# Mutating a minibinder against a LysR substrate binding domain

The starting design was a 94-residue minibinder with four helices and a short strand, set against a LysR substrate binding domain from Betaproteobacteria.

Target sequence: MRRIAHFSYRIYGHEGYLKTIRREDWRFVQIAVNTRFSRWFAEQIGEDADISFASNDFAAVKQAVCEQIGIGILPDFAVFPADRLHPVSLNPDAQLPEFAAELFLVMHEDVRRSPSVRAVADYFAEVLEHMSAQ

Starting design: SSKEEFLKYFYEEPSEDVEEFIKELDELYEKYAKSKEDEKKYLKILLKELKKNPSFKIAYVPDDEEELKIFKKYAKQIKEMVFERALENIDEQS

Computed backbone of the complex, before any changes:
């Protein structure tokens, strides 16, 4: 029995980068994979976007954004307050862009039927959805 | 495939110690979680006890194989983050 949690990919910049780099001078950190979210990100930034770094590894992408190399796409659950990353809009008059996605909760079959485990699993889905709403 | 290998890690038989541990938690849950207020108090205990047990395995995975390759690197971090945020959220509600 599978449970689903919802989250979003968002476009993030470090607060220092956003404070010191003008929007027209933004450079972008590309995630070098062929997925629906990566193609969506490419569409958001456009063919003429200035790419400062590219990697197929989200840890490297997150580090590049944290080091103020550029603006990049991250799943919202990978962003913590201590990272000082903020979601941005590429068009300042538009709503913040997001790409909605789902995670499937997986656990061992023998513990899945436990009332305690089910209660915790249901609560995890609520917590993840709360984080996506932010 | 990468998805099959990742899920195999989480579908292996739990140890007898983990099964006994969860059975004890279920007994306490049935005894004490008799209302929504009691359930919230008991969720805090459940979260703390499950977080402490490294043999309790739970993961959040995408269905797409290319995304799963990326998420393998975050699986432990996602688990820890969700436990921490869940505990903070319960404390805010109490």

The binder's strand paired with the target's strand at Phe104 and Val106. Its third and fourth helices covered a hydrophobic patch on the target formed by Val120, Tyr123 and Phe124, and its second helix met the target's Ser114 and Ser116.

All structures and outcomes here are predictions from a structural model, plausible but never measured. Each round mutated the template, meaning the best design so far, and was compared with it. Mutated positions always belong to the binder.

## Round 1: E67M, I78M

Glu67 lay against the target's Thr35 and Phe37, and Ile78 against its Phe77. With E67M and I78M, the binder was expected to bind about as tightly, so the template stayed. Met67 kept the same partners and Met78 also reached the target's Tyr9 and Phe58, with no net benefit.

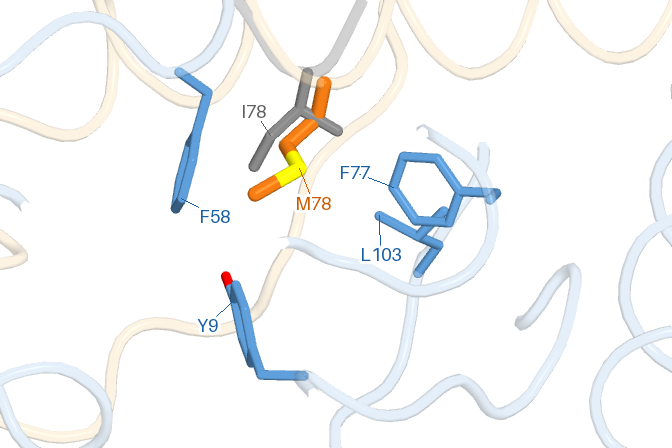
I78M beside the target's Tyr9, Phe58, Phe77 and Leu103, with the old side chain gray, the new one orange and target residues blue. The close-ups each come from a single predicted structure, whose polar contacts are dashed; some don't hold up in repeat predictions, and the text doesn't count them.

## Round 2: L7Q, E67R, I78Q

Leu7, Glu67 and Ile78 touched the target's Val106, Thr35/Phe37 and Phe77, respectively. The variant's predicted affinity came out behind, and it was dropped. Neither glutamine held a steady contact, and Arg67 sat near the target's Arg36. Lost hydrophobic packing and charge repulsion could both have contributed.

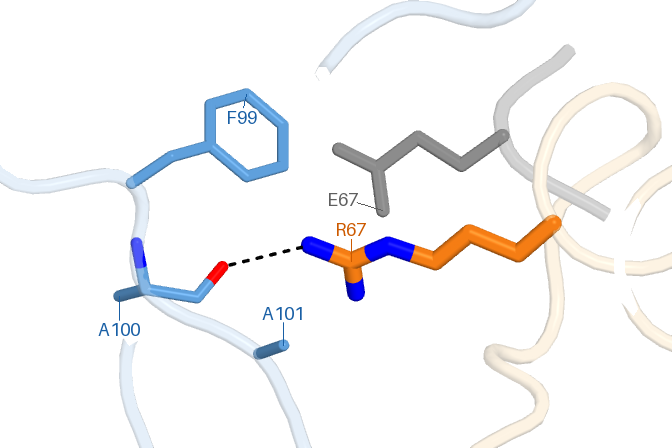
E67R with the target's Phe99, Ala100 and Ala101.

## Round 3: D26L, P62Y

Asp26 hydrogen-bonded to the target's Ser114 and Ser116, while Pro62 rested on its Leu103. The predicted effect on binding was a reduction, and the template stood. The variant could not be placed reliably. Leucine's side chain cannot form those hydrogen bonds, though replacing the rigid proline may also have mattered.

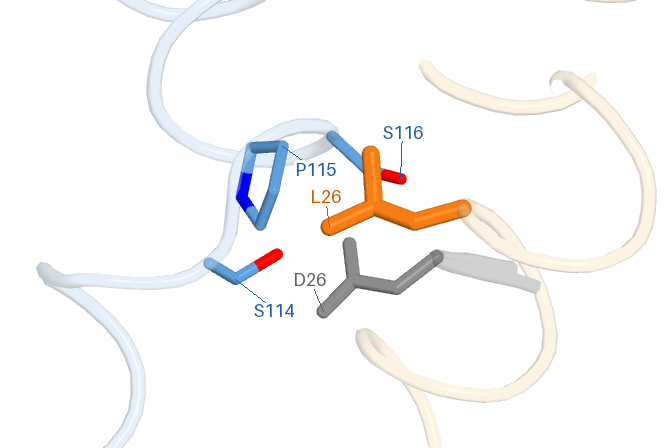
D26L overlaid on the template's pose, by the target's Ser114, Pro115 and Ser116.

## Round 4: E13N

Glu13 made a backbone hydrogen bond to the target's His108 and lay near its like-charged Asp110. E13N was predicted to be roughly binding-neutral and was not kept. Asn13 only grazed His108, so any relief from repulsion may have been offset by the lost bond.

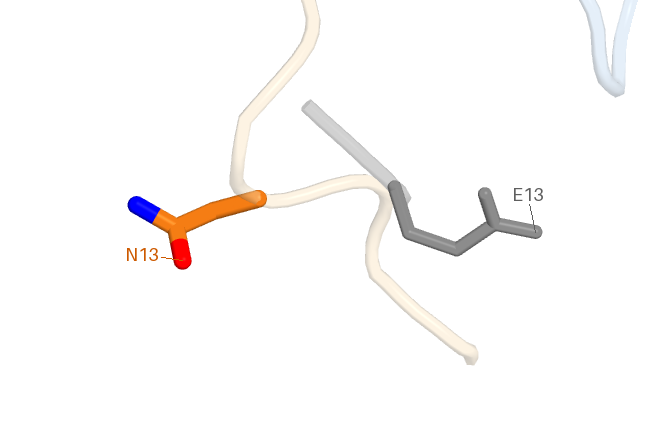
E13N, with no target residue near enough to be drawn.

## Round 5: F10M

Phe10 only brushed the target's Val106, Met107 and His108. With F10M, the binder was expected to bind about as tightly, leaving the template unchanged. Met10 was similarly peripheral, which suggested that the aromatic ring added little here.

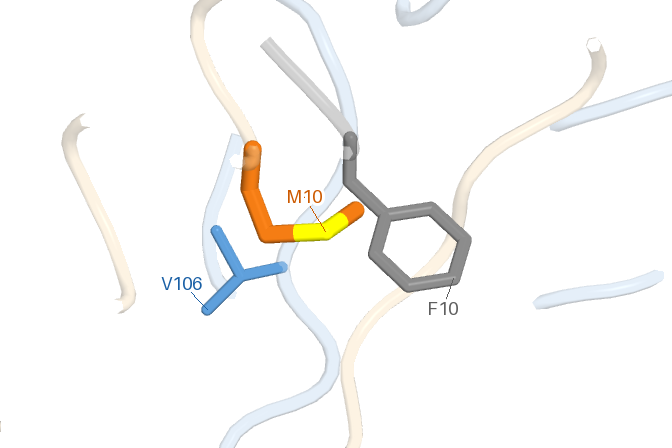
F10M next to the target's Val106.

## Round 6: L50P, E67D, Q93M

Leu50 sat on the target's Val120, Glu67 met its Thr35 and Phe37, and Gln93 skimmed its Tyr123. Predicted affinity fell far behind the template's, and the variant was discarded. No dependable pose emerged. Proline could have disrupted the third helix, but its effect was not separated from the other two mutations.

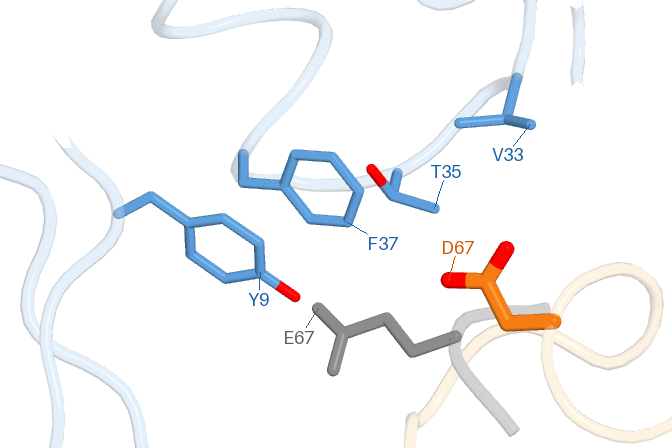
E67D overlaid on the template's pose, near the target's Tyr9, Val33, Thr35 and Phe37.

## Round 7: L25F, E66D, R85M

Leu25 made a backbone hydrogen bond to the target's Ser116, and Glu66 grazed its Asn34 and Thr35. Arg85 bonded to the target's Val79 backbone and lay across its Phe80 and Met131. The modelled effect on binding was about neutral, so the template stayed.

Phe25 leaned on Ser116, Asp66 hydrogen-bonded to Asn34, and Met85 added the target's Phe77, Val127 and Leu128. That packing may have offset the lost bond to Val79.

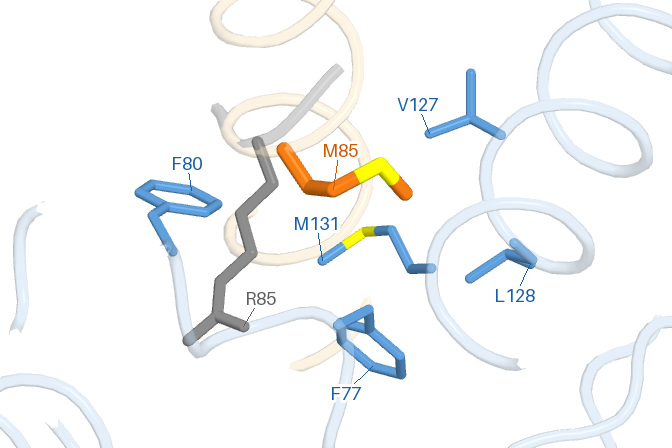
R85M among the target's Phe77, Phe80, Val127, Leu128 and Met131.

## Round 8: L46V, F56H

Leu46 contacted the target's Ser116 and Val120, and Phe56 its Val117. The pair was a large predicted loss for binding and was rejected. The binder's placement became uncertain. A shorter side chain and a more polar ring probably covered this largely hydrophobic surface less well.

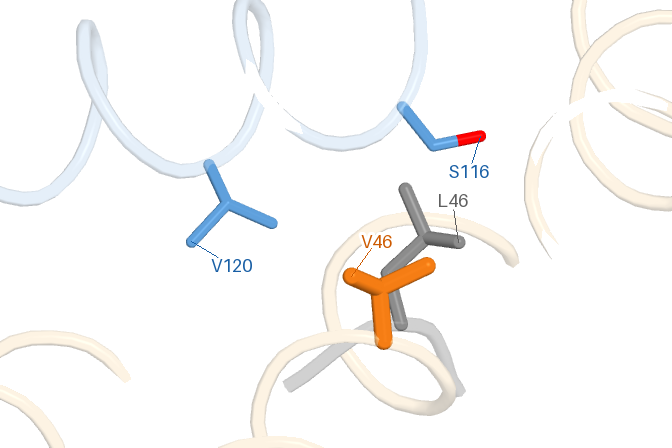
L46V overlaid on the template's pose, facing the target's Ser116 and Val120.

## Round 9: E12I

Glu12 hydrogen-bonded through its backbone to the target's His108. With E12I, the binder was expected to bind about as tightly, and the template was retained. Ile12 hardly reached His108, apparently finding little surface to bury.

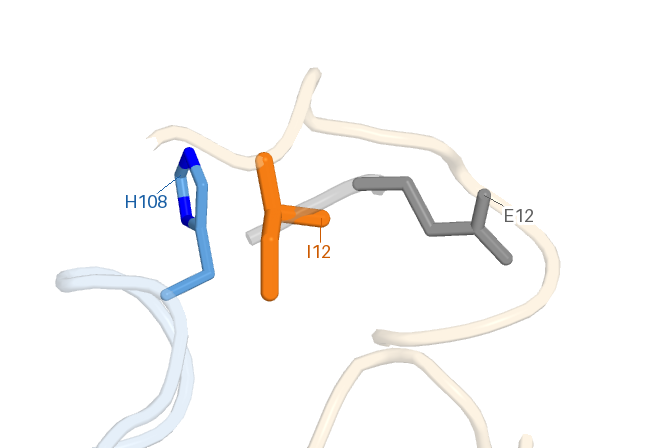
E12I near the target's His108.

## Round 10: Y11Q, N89T

Tyr11 rested on the target's Val106 and made a backbone hydrogen bond to its His108, while Asn89 hydrogen-bonded to its Tyr123. The variant's predicted affinity came out ahead, and it became the template.

Gln11 had no lasting contact, and Thr89 settled on the target's Val127, a plausible partner for its methyl group. The binder's Phe56 gained the target's Leu105, and the binder's Asp64 formed a salt bridge with the target's Arg39. That bridge had also appeared in neutral variants, so it was an incomplete explanation, and neither mutation could be credited alone.

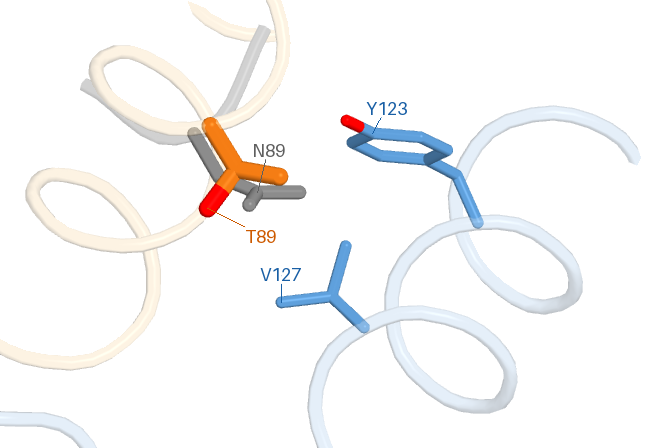
N89T beside the target's Tyr123 and Val127.

## Round 11: Y29D

Tyr29 lay against the target's Pro115. The predicted effect of Y29D on binding was an improvement, and it was carried forward.

Asp29 kept that contact and hydrogen-bonded to the target's Ser114 and Ser116, including the Ser116 backbone. The binder's Leu25 also came to rest on the target's Val111, Ser114 and Val117. A small carboxylate suits the start of a helix, where backbone NH groups are exposed, and capping the target's helix in this way probably explained the gain.

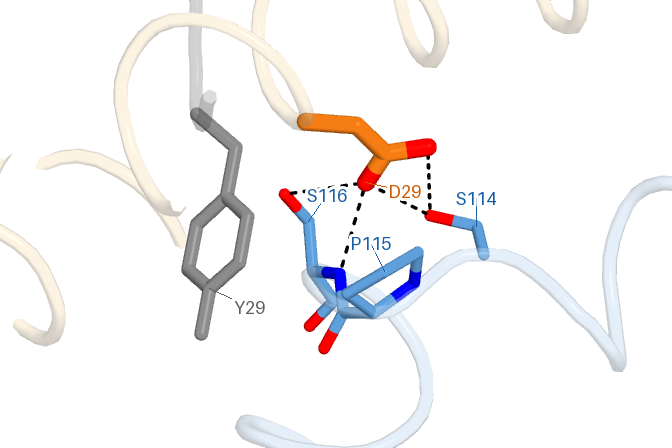
Y29D at the target's Ser114, Pro115 and Ser116.

## Round 12: A59E, D64N

In this template, Ala59 paired backbone to backbone with the target's Phe104, and Asp64 formed the salt bridge with its Arg39. The mutations were a large predicted loss for binding and were dropped.

Glu59 preserved the pairing but put a charge against the target's hydrophobic Val106, while Asn64 scarcely reached Arg39. Either change could have been costly.

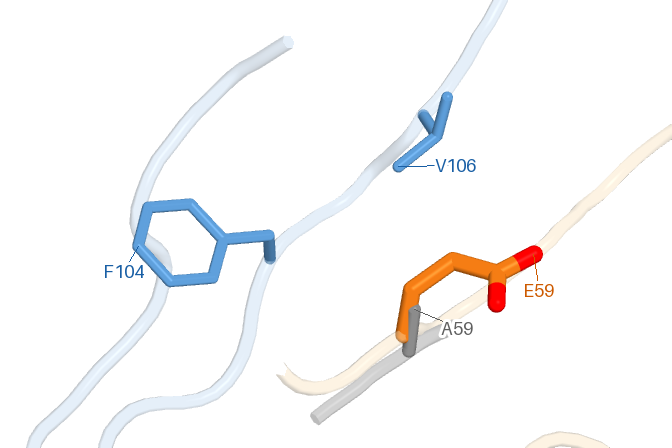
A59E alongside the target's Phe104 and Val106.

## Round 13: A59I, V61W, K73H

Ala59 paired with the target's Phe104, Val61 packed against that same residue, and Lys73 hydrogen-bonded to the target's Asn56. With all three mutated, the binder was expected to bind about as tightly, so the template stayed.

Ile59 added packing with the target's Phe104 and Val106, Trp61 reached its Met1, and His73 bonded to the Asn56 backbone. The strand region seemed to tolerate hydrophobic bulk without rewarding it.

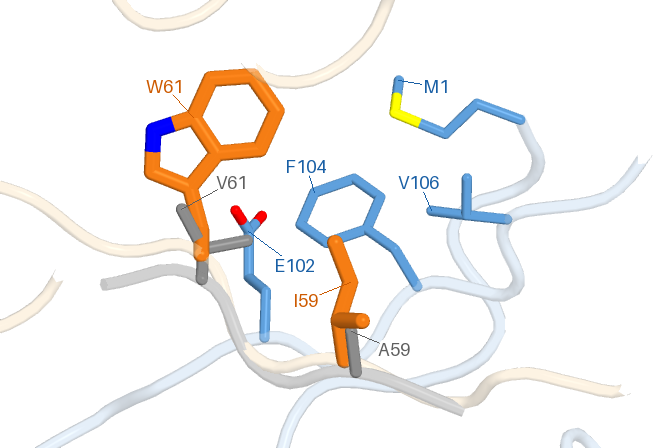
A59I and V61W with the target's Met1, Glu102, Phe104 and Val106.

## Round 14: L7N, L47K, R85L

Leu7 touched the target's Met1 and Val106, and Leu47 its Val120, Tyr123 and Phe124. Arg85 spanned the target's Phe77, Phe80 and Met131 and bonded to its Val79 backbone. Predicted affinity came out far behind, and the variant was discarded.

The model found no trustworthy pose. A lysine charge in the hydrophobic patch was a likely cause, although the other mutations may have contributed.

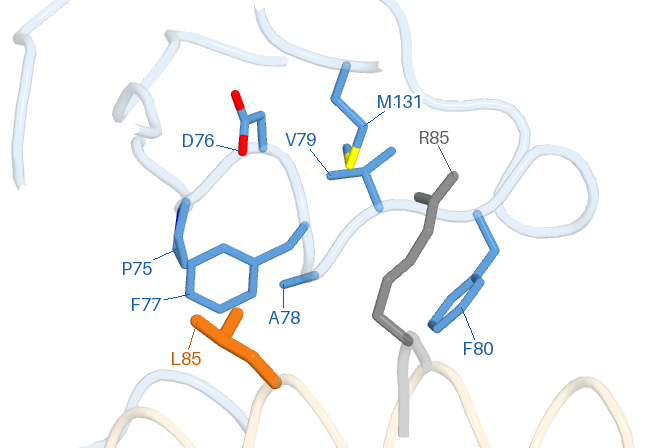
R85L overlaid on the template's pose, near the target's Phe77, Val79, Phe80 and Met131.

## Round 15: L43A, Q93R

Leu43 covered the target's Val120 and Tyr123, and Gln93 hydrogen-bonded to Tyr123. The predicted effect on binding was a reduction, and the template stood. Ala43 lost steady contact, and Arg93 merely brushed the target's Tyr123 and Glu126. Both changes plausibly loosened the hold around Tyr123.

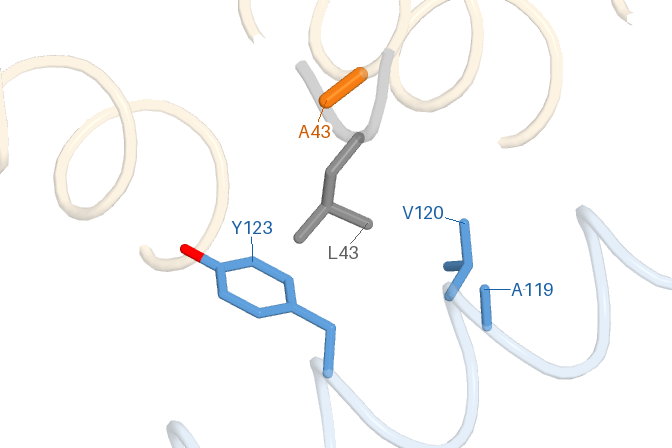
L43A opposite the target's Ala119, Val120 and Tyr123.

## Round 16: Q77Y, E84V

The binder's Gln77 hydrogen-bonded to the target's Phe58 backbone, and Glu84 lay against the target's Phe80. The pair was a large predicted loss for binding and was not kept. The resulting pose was too uncertain to interpret. Tyrosine may have broken the hydrogen bond, or valine may have weakened the fourth helix.

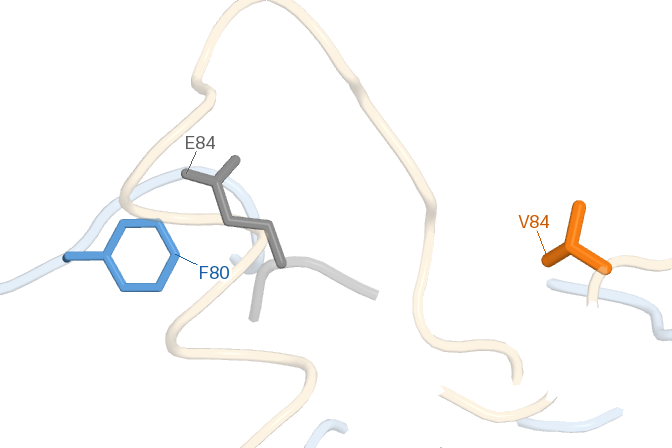
E84V overlaid on the template's pose, beside the target's Phe80.

## Round 17: F56Y

Phe56 nestled among the target's Leu105, Val117 and Phe124. With F56Y, the binder was expected to bind about as tightly, and the template stayed. Tyr56 hydrogen-bonded to the backbone of the target's Val117 and Ala121 and gained its Met107 and Val120, but lost Phe124. The new bonds may only have repaid the cost of burying a hydroxyl.

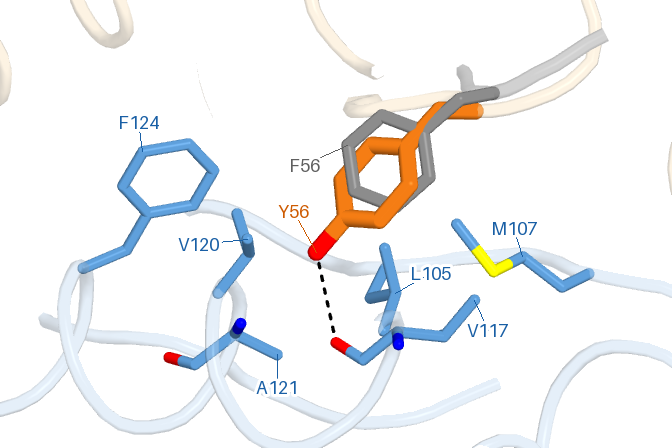
F56Y among the target's Leu105, Met107, Val117, Val120, Ala121 and Phe124.

## Round 18: I58L, K73E, R85K

Ile58 contacted the target's Ile4, Leu103 and Phe124, and Lys73 bonded to its Asn56. Arg85 held the target's Phe77, Val79, Phe80 and Met131. Predicted affinity came out about even, leaving the template unchanged.

Leu58 packed against the target's Leu105 and Phe124, and Glu73 lost steady contact. Lys85 kept arginine's partners and added the target's Val127, suggesting that another long, flexible side chain could serve there.

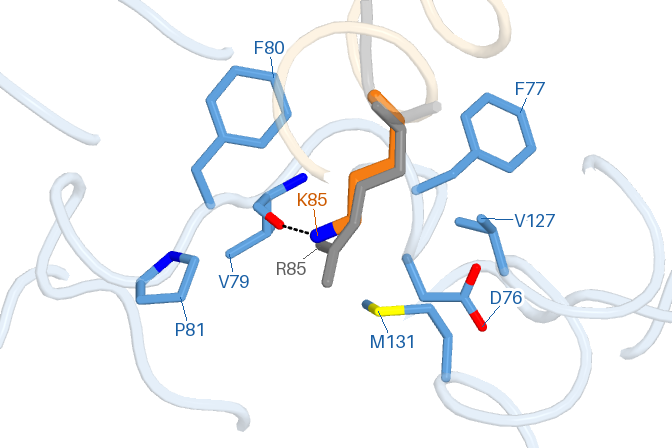
R85K with the target's Phe77, Val79, Phe80, Val127 and Met131.

## Round 19: I58L, Y74I, Q93E

Ile58 sat on the target's Ile4, Leu103 and Phe124. Tyr74 touched the target's Val33, Asn56 and Phe58 and bonded to the Asn56 backbone, while Gln93 bonded to its Tyr123. The predicted effect on binding was an improvement, and this variant became the template.

Leu58 again met the target's Leu105 and Phe124, Ile74 packed against its Val33 and Phe37, and Glu93 kept the Tyr123 bond. Isoleucine plausibly suited that nonpolar pair, but none of these mutations was tested alone.

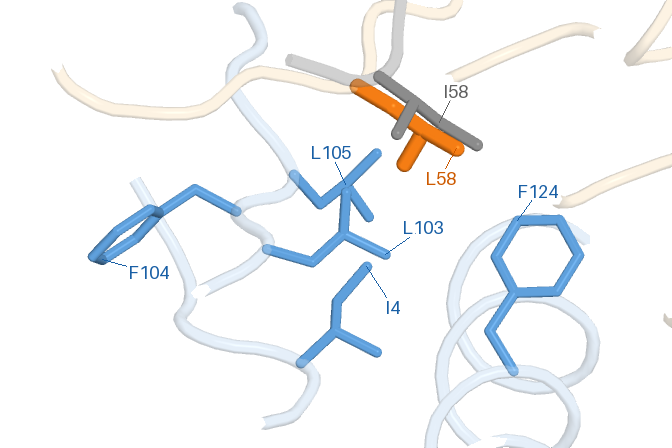
I58L among the target's Ile4, Leu103, Phe104, Leu105 and Phe124.

## The final design

The best design combined Y11Q, Y29D, I58L, Y74I, N89T and Q93E. It was predicted to bind far better than the starting design, with a confidently modelled interface.

Final sequence: SSKEEFLKYFQEEPSEDVEEFIKELDELDEKYAKSKEDEKKYLKILLKELKKNPSFKLAYVPDDEEELKIFKKIAKQIKEMVFERALETIDEES

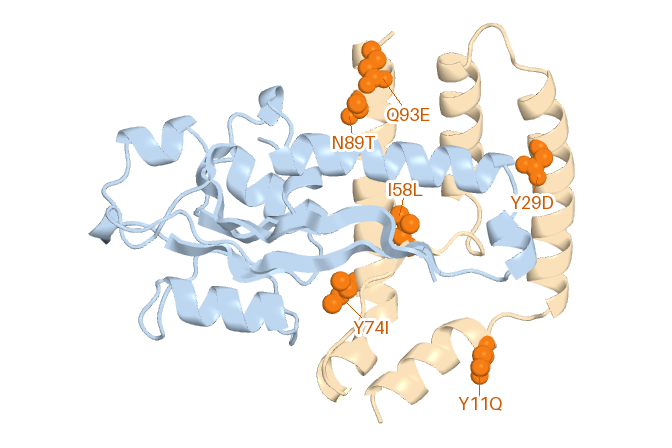
The final complex, with the target pale blue, the binder pale orange and the mutated side chains as orange spheres.

## What this target wants from a binder

The predictions favored hydrophobic cover over the target's Leu105, Val117, Val120, Tyr123 and Phe124, supplied by the binder's Leu43, Leu46, Leu47, Leu50, Phe56 and Leu58. They also favored an aspartate at binder position 29 to bond with the target's Ser114 and Ser116, the only gain traced to a single mutation.

In the final model, the binder's Lys57 and Ala59 paired through their backbones with the target's Val106 and Phe104, and its Asp63 and Asp64 met the target's Arg36 and Arg39. Along the fourth helix, the favored set was a nonpolar Ile74, a hydrogen-bonding Gln77, a long side chain at 85, a small Thr89 and a hydrogen-bond partner for the target's Tyr123 at 93.

The predictions argued against shortening the patch leucines or replacing them with lysine or proline, placing charge against the target's Val106, putting a positive residue near its Arg36, and removing the acid facing its Arg39. Each of those warnings came from combined mutations and remains an inference. Extra contacts alone often brought no predicted gain.